# Reshaping a minibinder against ageritin

The starting design is an 85-residue minibinder with three helices, set against ageritin, a ribonuclease from Agaricales mushrooms. Helix 3 lies across the target's strands and neighbouring loops, helix 1 meets a long loop near the target's N-terminus, and helix 2 adds flanking contacts.

Target sequence: MSESSTFTTAVVPEGEGVAPMAETVQYYNSYSDASIASCAFVDSGKDKIDKTKLVTYTSRLAASPAYQKVVGVGLKTAAGSIVPYVRLDMDNTGKGIHFNATKLSDSSAKLAAVLKTTVSMTEAQRTQLYMEYIKGIENRSAQFIWDWWRTGKAPA

Starting design: MASGLSSEEKERLMREYLDEITEEALKELREKGATEVDEEVQEKVFDRIVEAAKRVRGIKGSDLEDYVNRLLLIVHRRLARRLSQ

Structure prediction before any mutation:
């Protein structure tokens, strides 16, 4: 009773757990299959996405090849920060190009939806393709990106 | 380097860093009369969290960004609460 939830209106993780997030890794044959699965992962259960509240998310890590570029969509918190629901990513460990999908109500769960064919690419090939994908969402609204990723079809 | 610490000890250390970051940010915000977290303080908090996460967890690359964003929510929630008091 004393720790009654604030679930009713805020999209903010509960608890103050500082453990690393639990990650599920899945492999997909196409960009569209991976994006659809990522959106379905975050838009499920208690976390149904209100598209009208989505904003673009820009990468904040200087080591990222997409640093300061739009890489996904997320939600602006009451404190003003933007937390991503879904972002397109690659890292330099050879995982391949992937979507990172995070449920905000369950701060410990994320999905890495990997583009299977990009795992065997060279680092240069992956980076070039990744930046082409990022360029494809560069000047798009969060609603456009969400509709595209959720359906696998770019809106008109 | 935190490689010799148990998982429980790493969590305790991480919480201590977040407490320190929160207190320092709160002090700065109060000194300038802020009632909400501004962009300047938010960037400083983000950078401090990145440094702490690397030191305690050794996380790199894109996995670090997800973890740091999670920790940022914790600190921002604390600051919002403290500034409203």
């Amino acid at each position: 009773m004393s720790e009654s939830s604030t679930f009713t209106t805020a999209v903010v993780p509960e608890g103050e757990g500082v453990a690393p997030m639990a990650e599920t890794v899945q492999y997909y044959n196409s960009y569209s299959d991976a994006s659809i699965a990522s959106c379905a992962f975050v838009d499920s259960g208690k976390d149904k996405i209100d598209k009208t509240k989505l904003v673009t998310y820009t990468s904040r890590l200087a080591a990222s090849p997409a640093y300061q570029k739009v890489v996904g969509v997320g939600l602006k918190t009451a404190a003003g920060s933007i937390v991503p629901y879904v972002r397109l990513d690659m890292d330099n460990t050879g995982k391949g190009i992937h979507f990172n999908a995070t449920k905000l109500s369950d701060s410990s769960a994320k999905l890495a939806a990997v583009l299977k064919t990009t795992v065997s690419m060279t680092e240069a090939q992956r980076t070039q393709l990744y930046m082409e994908y990022i360029k494809g969402i560069e000047n798009r609204s969060a609603q456009f990106i969400w509709d595209w990723w959720r359906t696998g079809k770019a809106p008109a | 380097m935190a490689s010799g610490l148990s998982s429980e000890e790493k969590e305790r250390l991480m919480r201590e860093y977040l407490d320190e970051i929160t207190e320092e940010a709160l002090k700065e915000l109060r000194e300038k009369g802020a009632t909400e977290v501004d962009e300047e303080v938010q960037e400083k908090v983000f950078d401090r969290i990145v440094e702490a996460a690397k030191r305690v967890r050794g996380i790199k690359g894109s996995d670090l960004e997800d973890y740091v964003n999670r920790l940022l929510l914790i600190v921002h929630r604390r600051l919002a609460r403290r500034l409203s008091q």

Every structure here is modelled, and every verdict on binding is a prediction from the modelled interface, not a measurement. Each mutant is made from, and compared with, the working design, meaning the best so far. Target residues are always marked as such; all others are the binder's.

## 1. R70Y

Arg70, on helix 3, hydrogen-bonds to target Ser107 and the backbone of target Gly17. What happens with tyrosine here?

Result: The substitution is predicted to be harmless, but brings no gain and is not kept. Tyr70 retains the backbone bond and trades target Ser107 for target Met21, suggesting that the positive charge is dispensable.

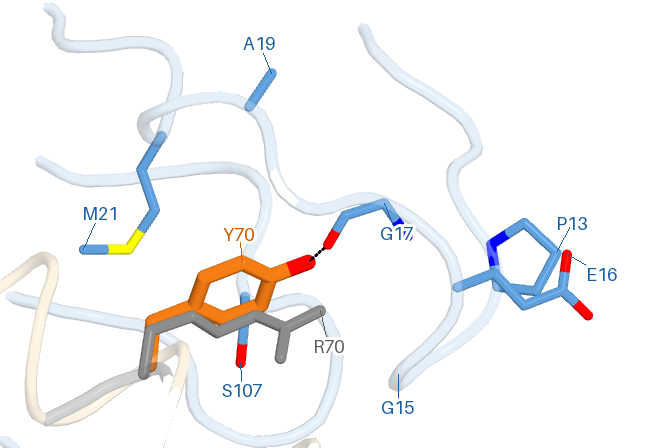
R70Y near target Gly17, Met21 and Ser107, with the old side chain gray, the new one orange and target residues blue. Each close-up shows one of several predicted models, with close polar atoms joined by dashes; the discussion ignores those that don't recur across predictions.

## 2. H76L

His76, on helix 3, rests against target Ala79. How does leucine compare?

Result: H76L is predicted to stabilize the complex and enters the working design. Leu76 touches the same alanine, whose methyl group may simply suit a nonpolar neighbour better.

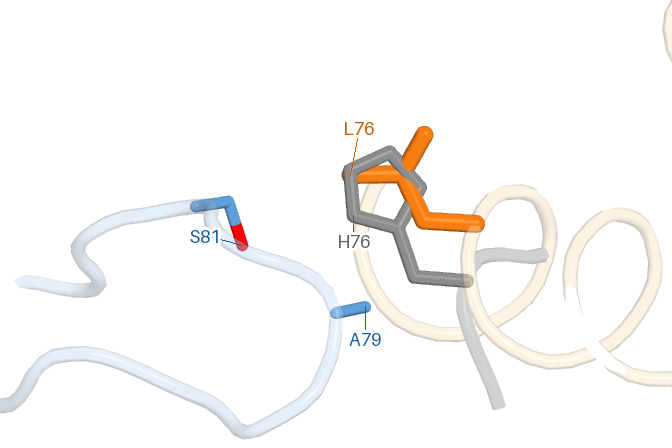
H76L beside target Ala79 and Ser81.

## 3. F46Y, N69L and I74R

Phe46, on helix 2, leans on target Arg60. On helix 3, Asn69 hydrogen-bonds to target Tyr57 and touches target Pro84, while Ile74 grazes target Gly15 and Gly17. What follows from changing all three?

Result: The calculation strongly disfavors this mutant and finds no reliable placement for it. Leucine cannot make asparagine's hydrogen bond, and arginine may crowd the loop, but no substitution can be singled out.

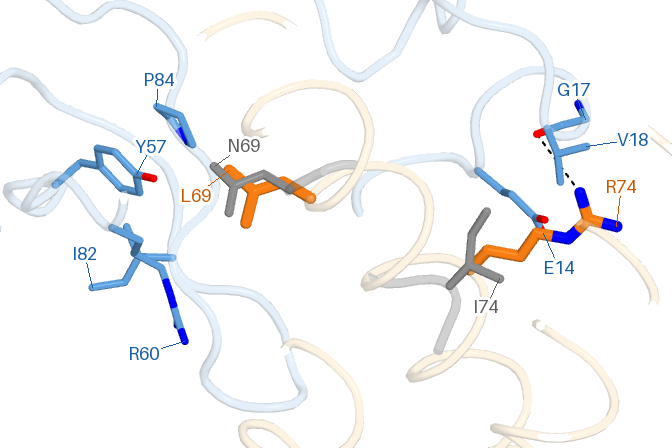
N69L and I74R with target Gly17, Tyr57 and Pro84.

## 4. R57W, R70K and R78L

Arg57, on helix 2, bonds to the backbone of target Val18 and touches target Pro20. On helix 3, Arg70 now lies against target Met21, and Arg78 forms a salt bridge with target Glu16. What does replacing these arginines do?

Result: The mutant is expected to be a much stronger binder and becomes the working design. Trp57 covers target Ala19 and Pro20, Lys70 bonds to the backbone of target Ala19, and Leu78 meets target Val12 and Pro13. Arg15 also gains bonds to this loop's backbone. Better nonpolar coverage of the loop plausibly helps, though the credit belongs to the set.

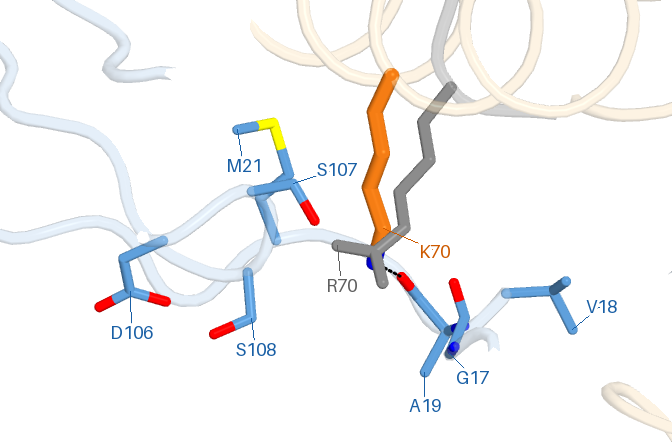
R70K among target Ala19, Met21 and Ser107.

## 5. R15E, L71F and L76K

Arg15, on helix 1, bonds to the backbone of target Val12, Pro13, Glu14 and Glu16. On helix 3, Leu71 touches target Val18, and Leu76 touches target Ala79 and Ser81. How do new charges and a ring fare?

Result: Together they are predicted to be very harmful, and the pose becomes uncertain. Glutamate cannot donate hydrogen bonds to backbone carbonyls as arginine does, although the bulk of Phe71 or the charge of Lys76 could also matter.

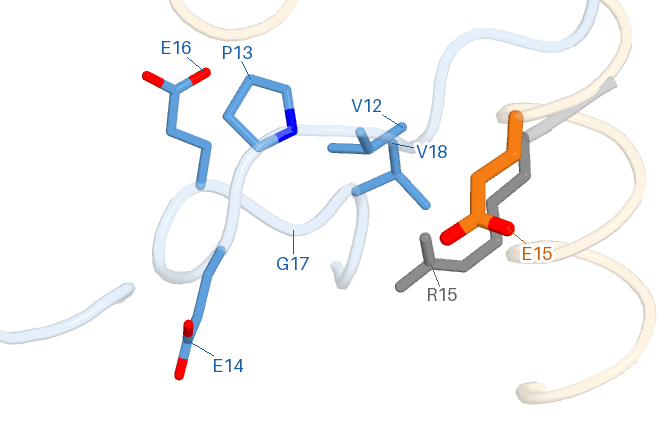
R15E alongside target Val12, Pro13, Glu14 and Glu16.

## 6. L18I and W57L

Leu18, on helix 1, contacts target Val12 and Val18, while Trp57 covers target Ala19 and Pro20. What if both change shape but stay nonpolar?

Result: The pair is predicted to destabilize the complex greatly. Ile18 loses target Val18, and Leu57 loses target Ala19. Reach and shape seem to matter at one or both positions.

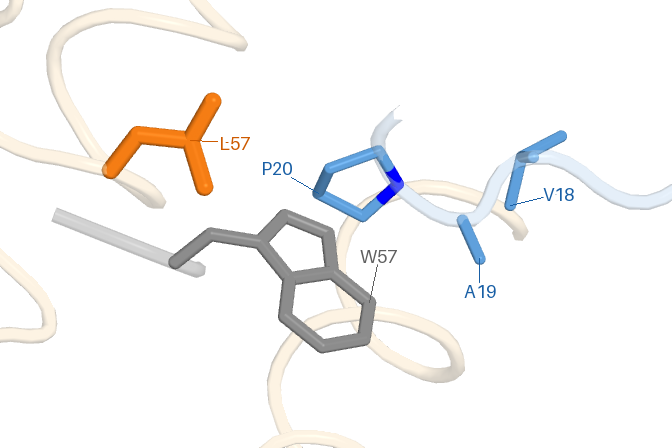
W57L next to target Val18, Ala19 and Pro20.

## 7. S62D

Ser62, early in helix 3, hydrogen-bonds to target Asp91, Lys95 and His98, and through its backbone to target Arg87. How does an acid behave here?

Result: This mutant is expected to be a weaker binder. Asp62 gains a salt bridge with target Lys95 but sits near target Glu23 and Asp91, whose repulsion probably outweighs it.

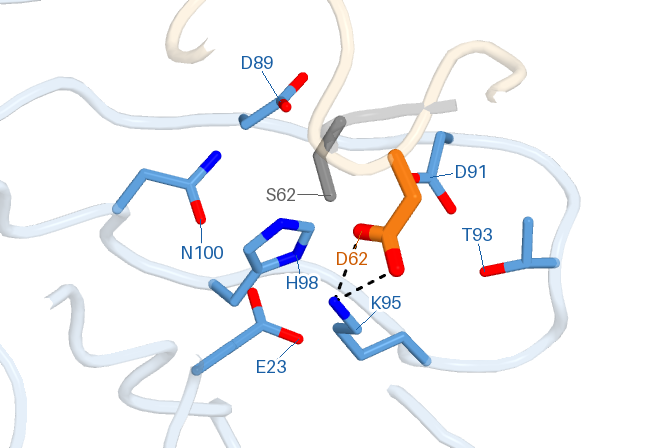
S62D amid target Glu23, Asp91, Lys95 and His98.

## 8. E8S and E43A

Glu8, on helix 1, has no lasting target contact, and Glu43, on helix 2, only brushes target Arg60. Does removing their charges matter?

Result: The pair is predicted to be helpful, and both join the working design. Neither new residue gains a contact, although Glu39 now forms a salt bridge with target Arg60. Contacts at the substituted sites do not explain the gain, which may be indirect.

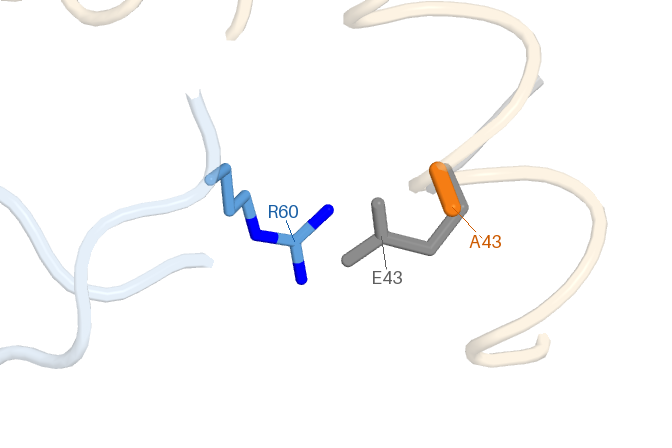
E43A with target Arg60.

## 9. D19P and L78I

Asp19, on helix 1, touches target Val11 and bonds to the backbone of target Val12. Leu78 lies along target Val11, Val12 and Pro13. What do proline and isoleucine change?

Result: The calculation shows no clear preference, so the working design stands. Both new residues touch target Ala10 instead. Proline often disrupts helices, yet this combination appears tolerated.

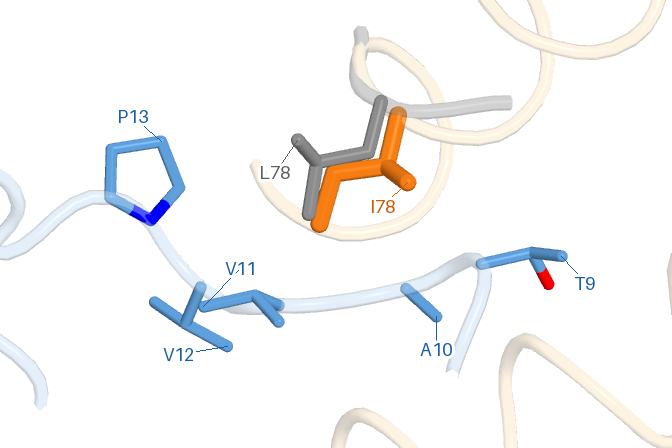
L78I beside target Ala10, Val11, Val12 and Pro13.

## 10. K70L

Lys70 bonds to the backbone of target Ala19 and touches target Ser107. What if it becomes nonpolar?

Result: Predicted binding is about the same, and lysine stays. Leu70 loses the bond but lies against target Met21 and Ser107, so packing may compensate.

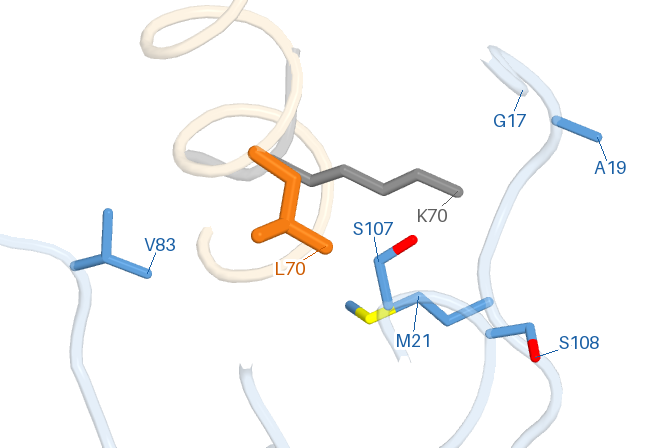
K70L near target Ala19, Met21 and Ser107.

## 11. E65W

Glu65, on helix 3, hydrogen-bonds to target Tyr57, Ser59 and the target's Arg60 backbone, and forms a salt bridge with target Arg87. How does tryptophan fare here?

Result: E65W is predicted to destabilize the complex severely, leaving no trustworthy pose. A bulky, neutral ring probably cannot satisfy the hydrogen-bond donors and positive charge gathered around the carboxylate.

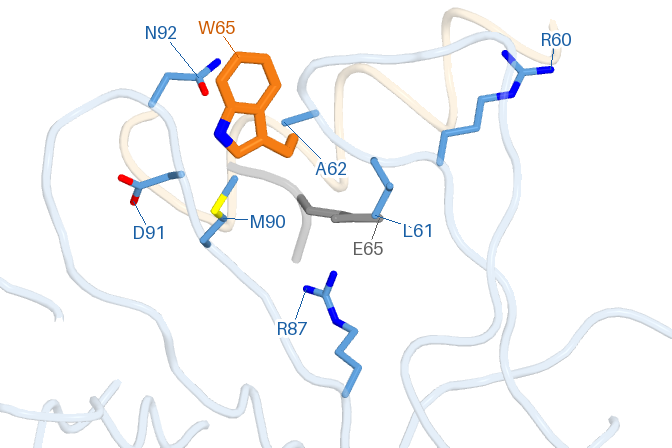
E65W with target Arg60, Leu61 and Arg87.

## 12. E11W, D19M and R82S

Glu11, on helix 1, touches target Val18 and Ala19, and Asp19 contacts target Val11 and Val12. Arg82, late in helix 3, skims target Val11. What is the combined effect?

Result: A much weaker binder is expected. Trp11 contacts target Val12, Gly15 and Val18, while Met19 and Ser82 find no steady partner. Arg15 loses bonds to the backbone of target Glu14 and Glu16. The tryptophan may intrude on that grip, but it is not tested alone.

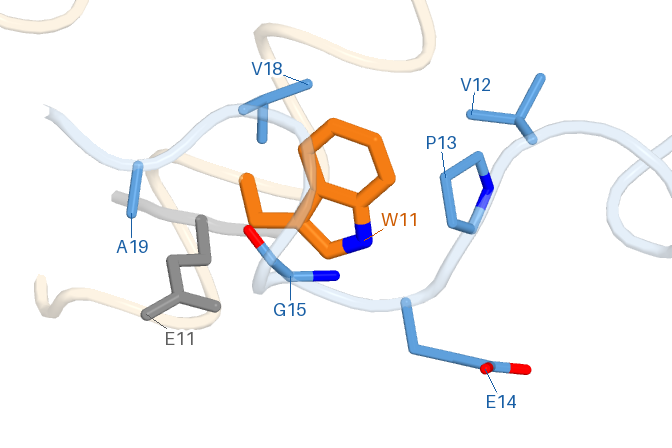
E11W near target Val12, Gly15 and Val18.

## 13. Q42D, D66N and K70Q

Gln42, on helix 2, hydrogen-bonds to target Arg60 and the backbone of target Gly80. Asp66, on helix 3, forms salt bridges with target Arg87 and Lys110, and Lys70 bonds to target Ala19. How do other polar residues compare?

Result: The set is strongly disfavored by the calculation. Asp42 pairs with target Arg60, which Glu39 gives up. Asn66 makes hydrogen bonds but no salt bridges, and Gln70 keeps the bond to target Ala19. Since position 70 tolerates losing its charge, positions 42 and 66 are the likelier causes.

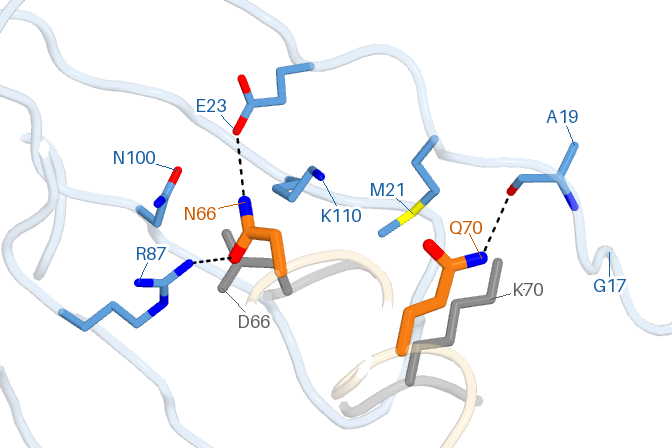
D66N and K70Q with target Ala19, Arg87, Asn100 and Lys110.

## 14. R82I

Arg82 makes only glancing contact with target Val11. What does isoleucine do here?

Result: R82I is predicted to be harmless, without enough benefit to be kept. Ile82 reaches target Thr9 and Ala10, suggesting that extra contact at this edge adds little.

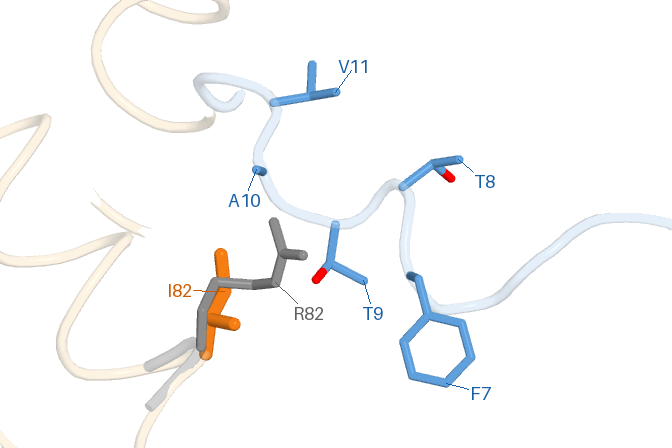
R82I beside target Thr9, Ala10 and Val11.

## 15. Q42R and E65S

Gln42 bonds to target Arg60 and Gly80, while Glu65 engages target Tyr57, Ser59, Arg60 and Arg87. What happens when one lengthens and the other shortens?

Result: The pair is predicted to be very harmful, and no convincing bound arrangement emerges. Serine lacks glutamate's reach and charge, and Arg42 may repel target Arg60. Either could be responsible.

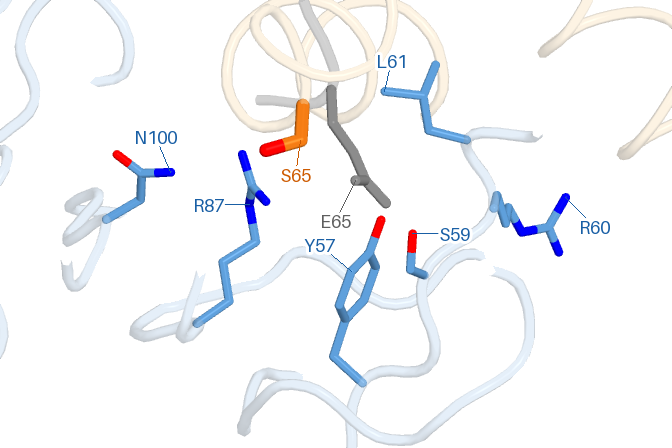
E65S laid onto the working design's pose, with target Tyr57, Ser59 and Arg87.

## 16. D19L, E23T and A43N

Asp19 contacts target Val11 and Val12. Glu23, on helix 1, scarcely reaches target Thr9, and Ala43 brushes target Arg60. How does changing them play out?

Result: Predicted stability is essentially unchanged, and the mutant is set aside. Leu19 meets target Ala10 and Val11, while Thr23 has no steady partner. Asn43 bonds to target Arg60 as Glu39 loses its salt bridge, so gains and losses may cancel.

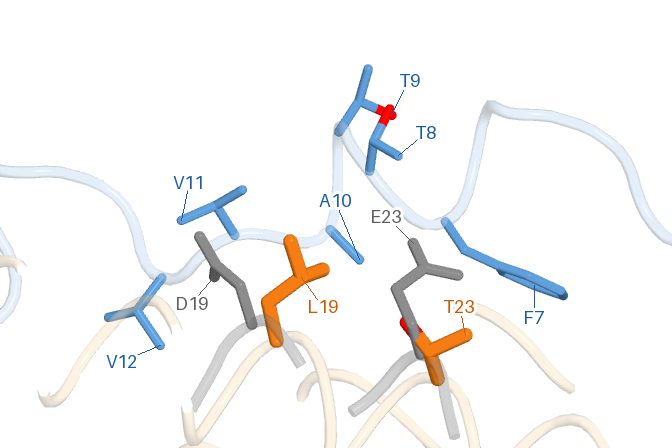
D19L and E23T along target Thr9, Ala10, Val11 and Val12.

## 17. E11L, L26Q and R82V

Glu11 touches target Val18 and Ala19, Leu26 on helix 1 has no regular target contact, and Arg82 grazes target Val11. What do these substitutions bring?

Result: The calculation neither favors nor disfavors them, and none is kept. Leu11 retains the same partners, Gln26 bonds to the backbone of target Thr8, and Val82 touches target Ala10. Losses elsewhere, including Asp63's salt bridge with target Lys110, may offset these additions.

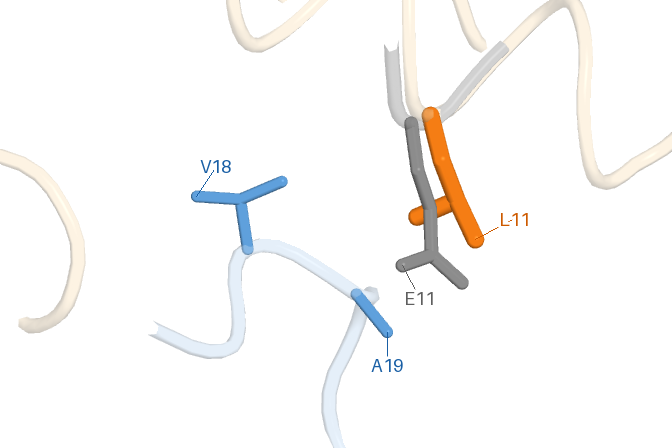
E11L next to target Val18 and Ala19.

## 18. Q42L

Gln42 bonds to target Arg60 and Gly80 and rests against target Ser81. How does a nonpolar residue of similar size compare?

Result: Q42L is predicted to destabilize the complex greatly. Leu42 keeps only the contact with target Ser81, pointing to the value of glutamine's hydrogen bonds. Met14 and Arg15 also lose loop contacts, so the effect may spread across the interface.

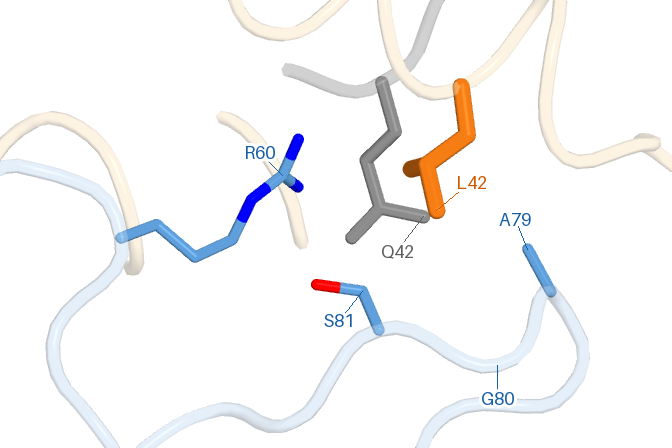
Q42L among target Arg60, Gly80 and Ser81.

## The final design and what the target wants

The best design overall is mutant 8, which carries E8S, E43A, R57W, R70K, H76L and R78L. It is expected to be a much stronger binder than the start, and its interface is modelled with confidence.

Final design: MASGLSSSEKERLMREYLDEITEEALKELREKGATEVDEEVQAKVFDRIVEAAKRVWGIKGSDLEDYVNKLLLIVLRLLARRLSQ

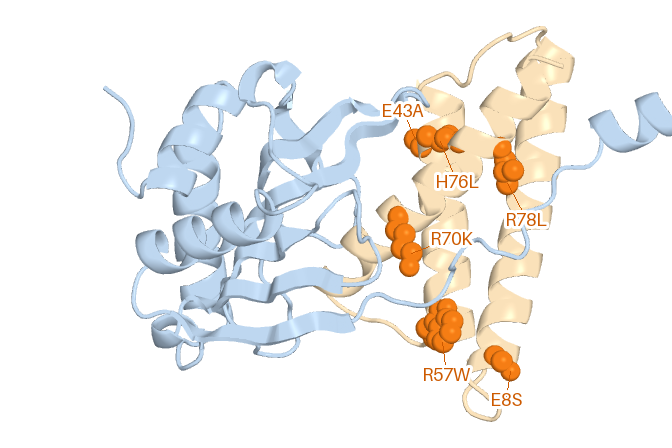
The final complex, with the target pale blue, the binder pale orange and side chains that differ from the start as orange spheres.

The predictions favor a polar centre, with Glu65 facing target Tyr57, Ser59 and Arg87, and Gln42 linking target Arg60 and Gly80. Single substitutions support both choices. Combined substitutions suggest, less firmly, keeping an acid at 66 for target Arg87 and Lys110, an amide at 69 for target Tyr57, and arginine at 15 for the backbone of the target's N-terminal loop.

Around that centre, the predictions favor nonpolar side chains: leucine at 76 and, on evidence from combinations, tryptophan at 57 over target Pro20 and leucines at 18 and 78 near target Val12. Positions 70 and 82 accept varied chemistry, as 19 does in some combinations. The calculations argue against an acid at 62 beside the target's own acids, against replacing the hydrogen bonds at 42 or 65 with nonpolar bulk and, tentatively, against a large ring at 11.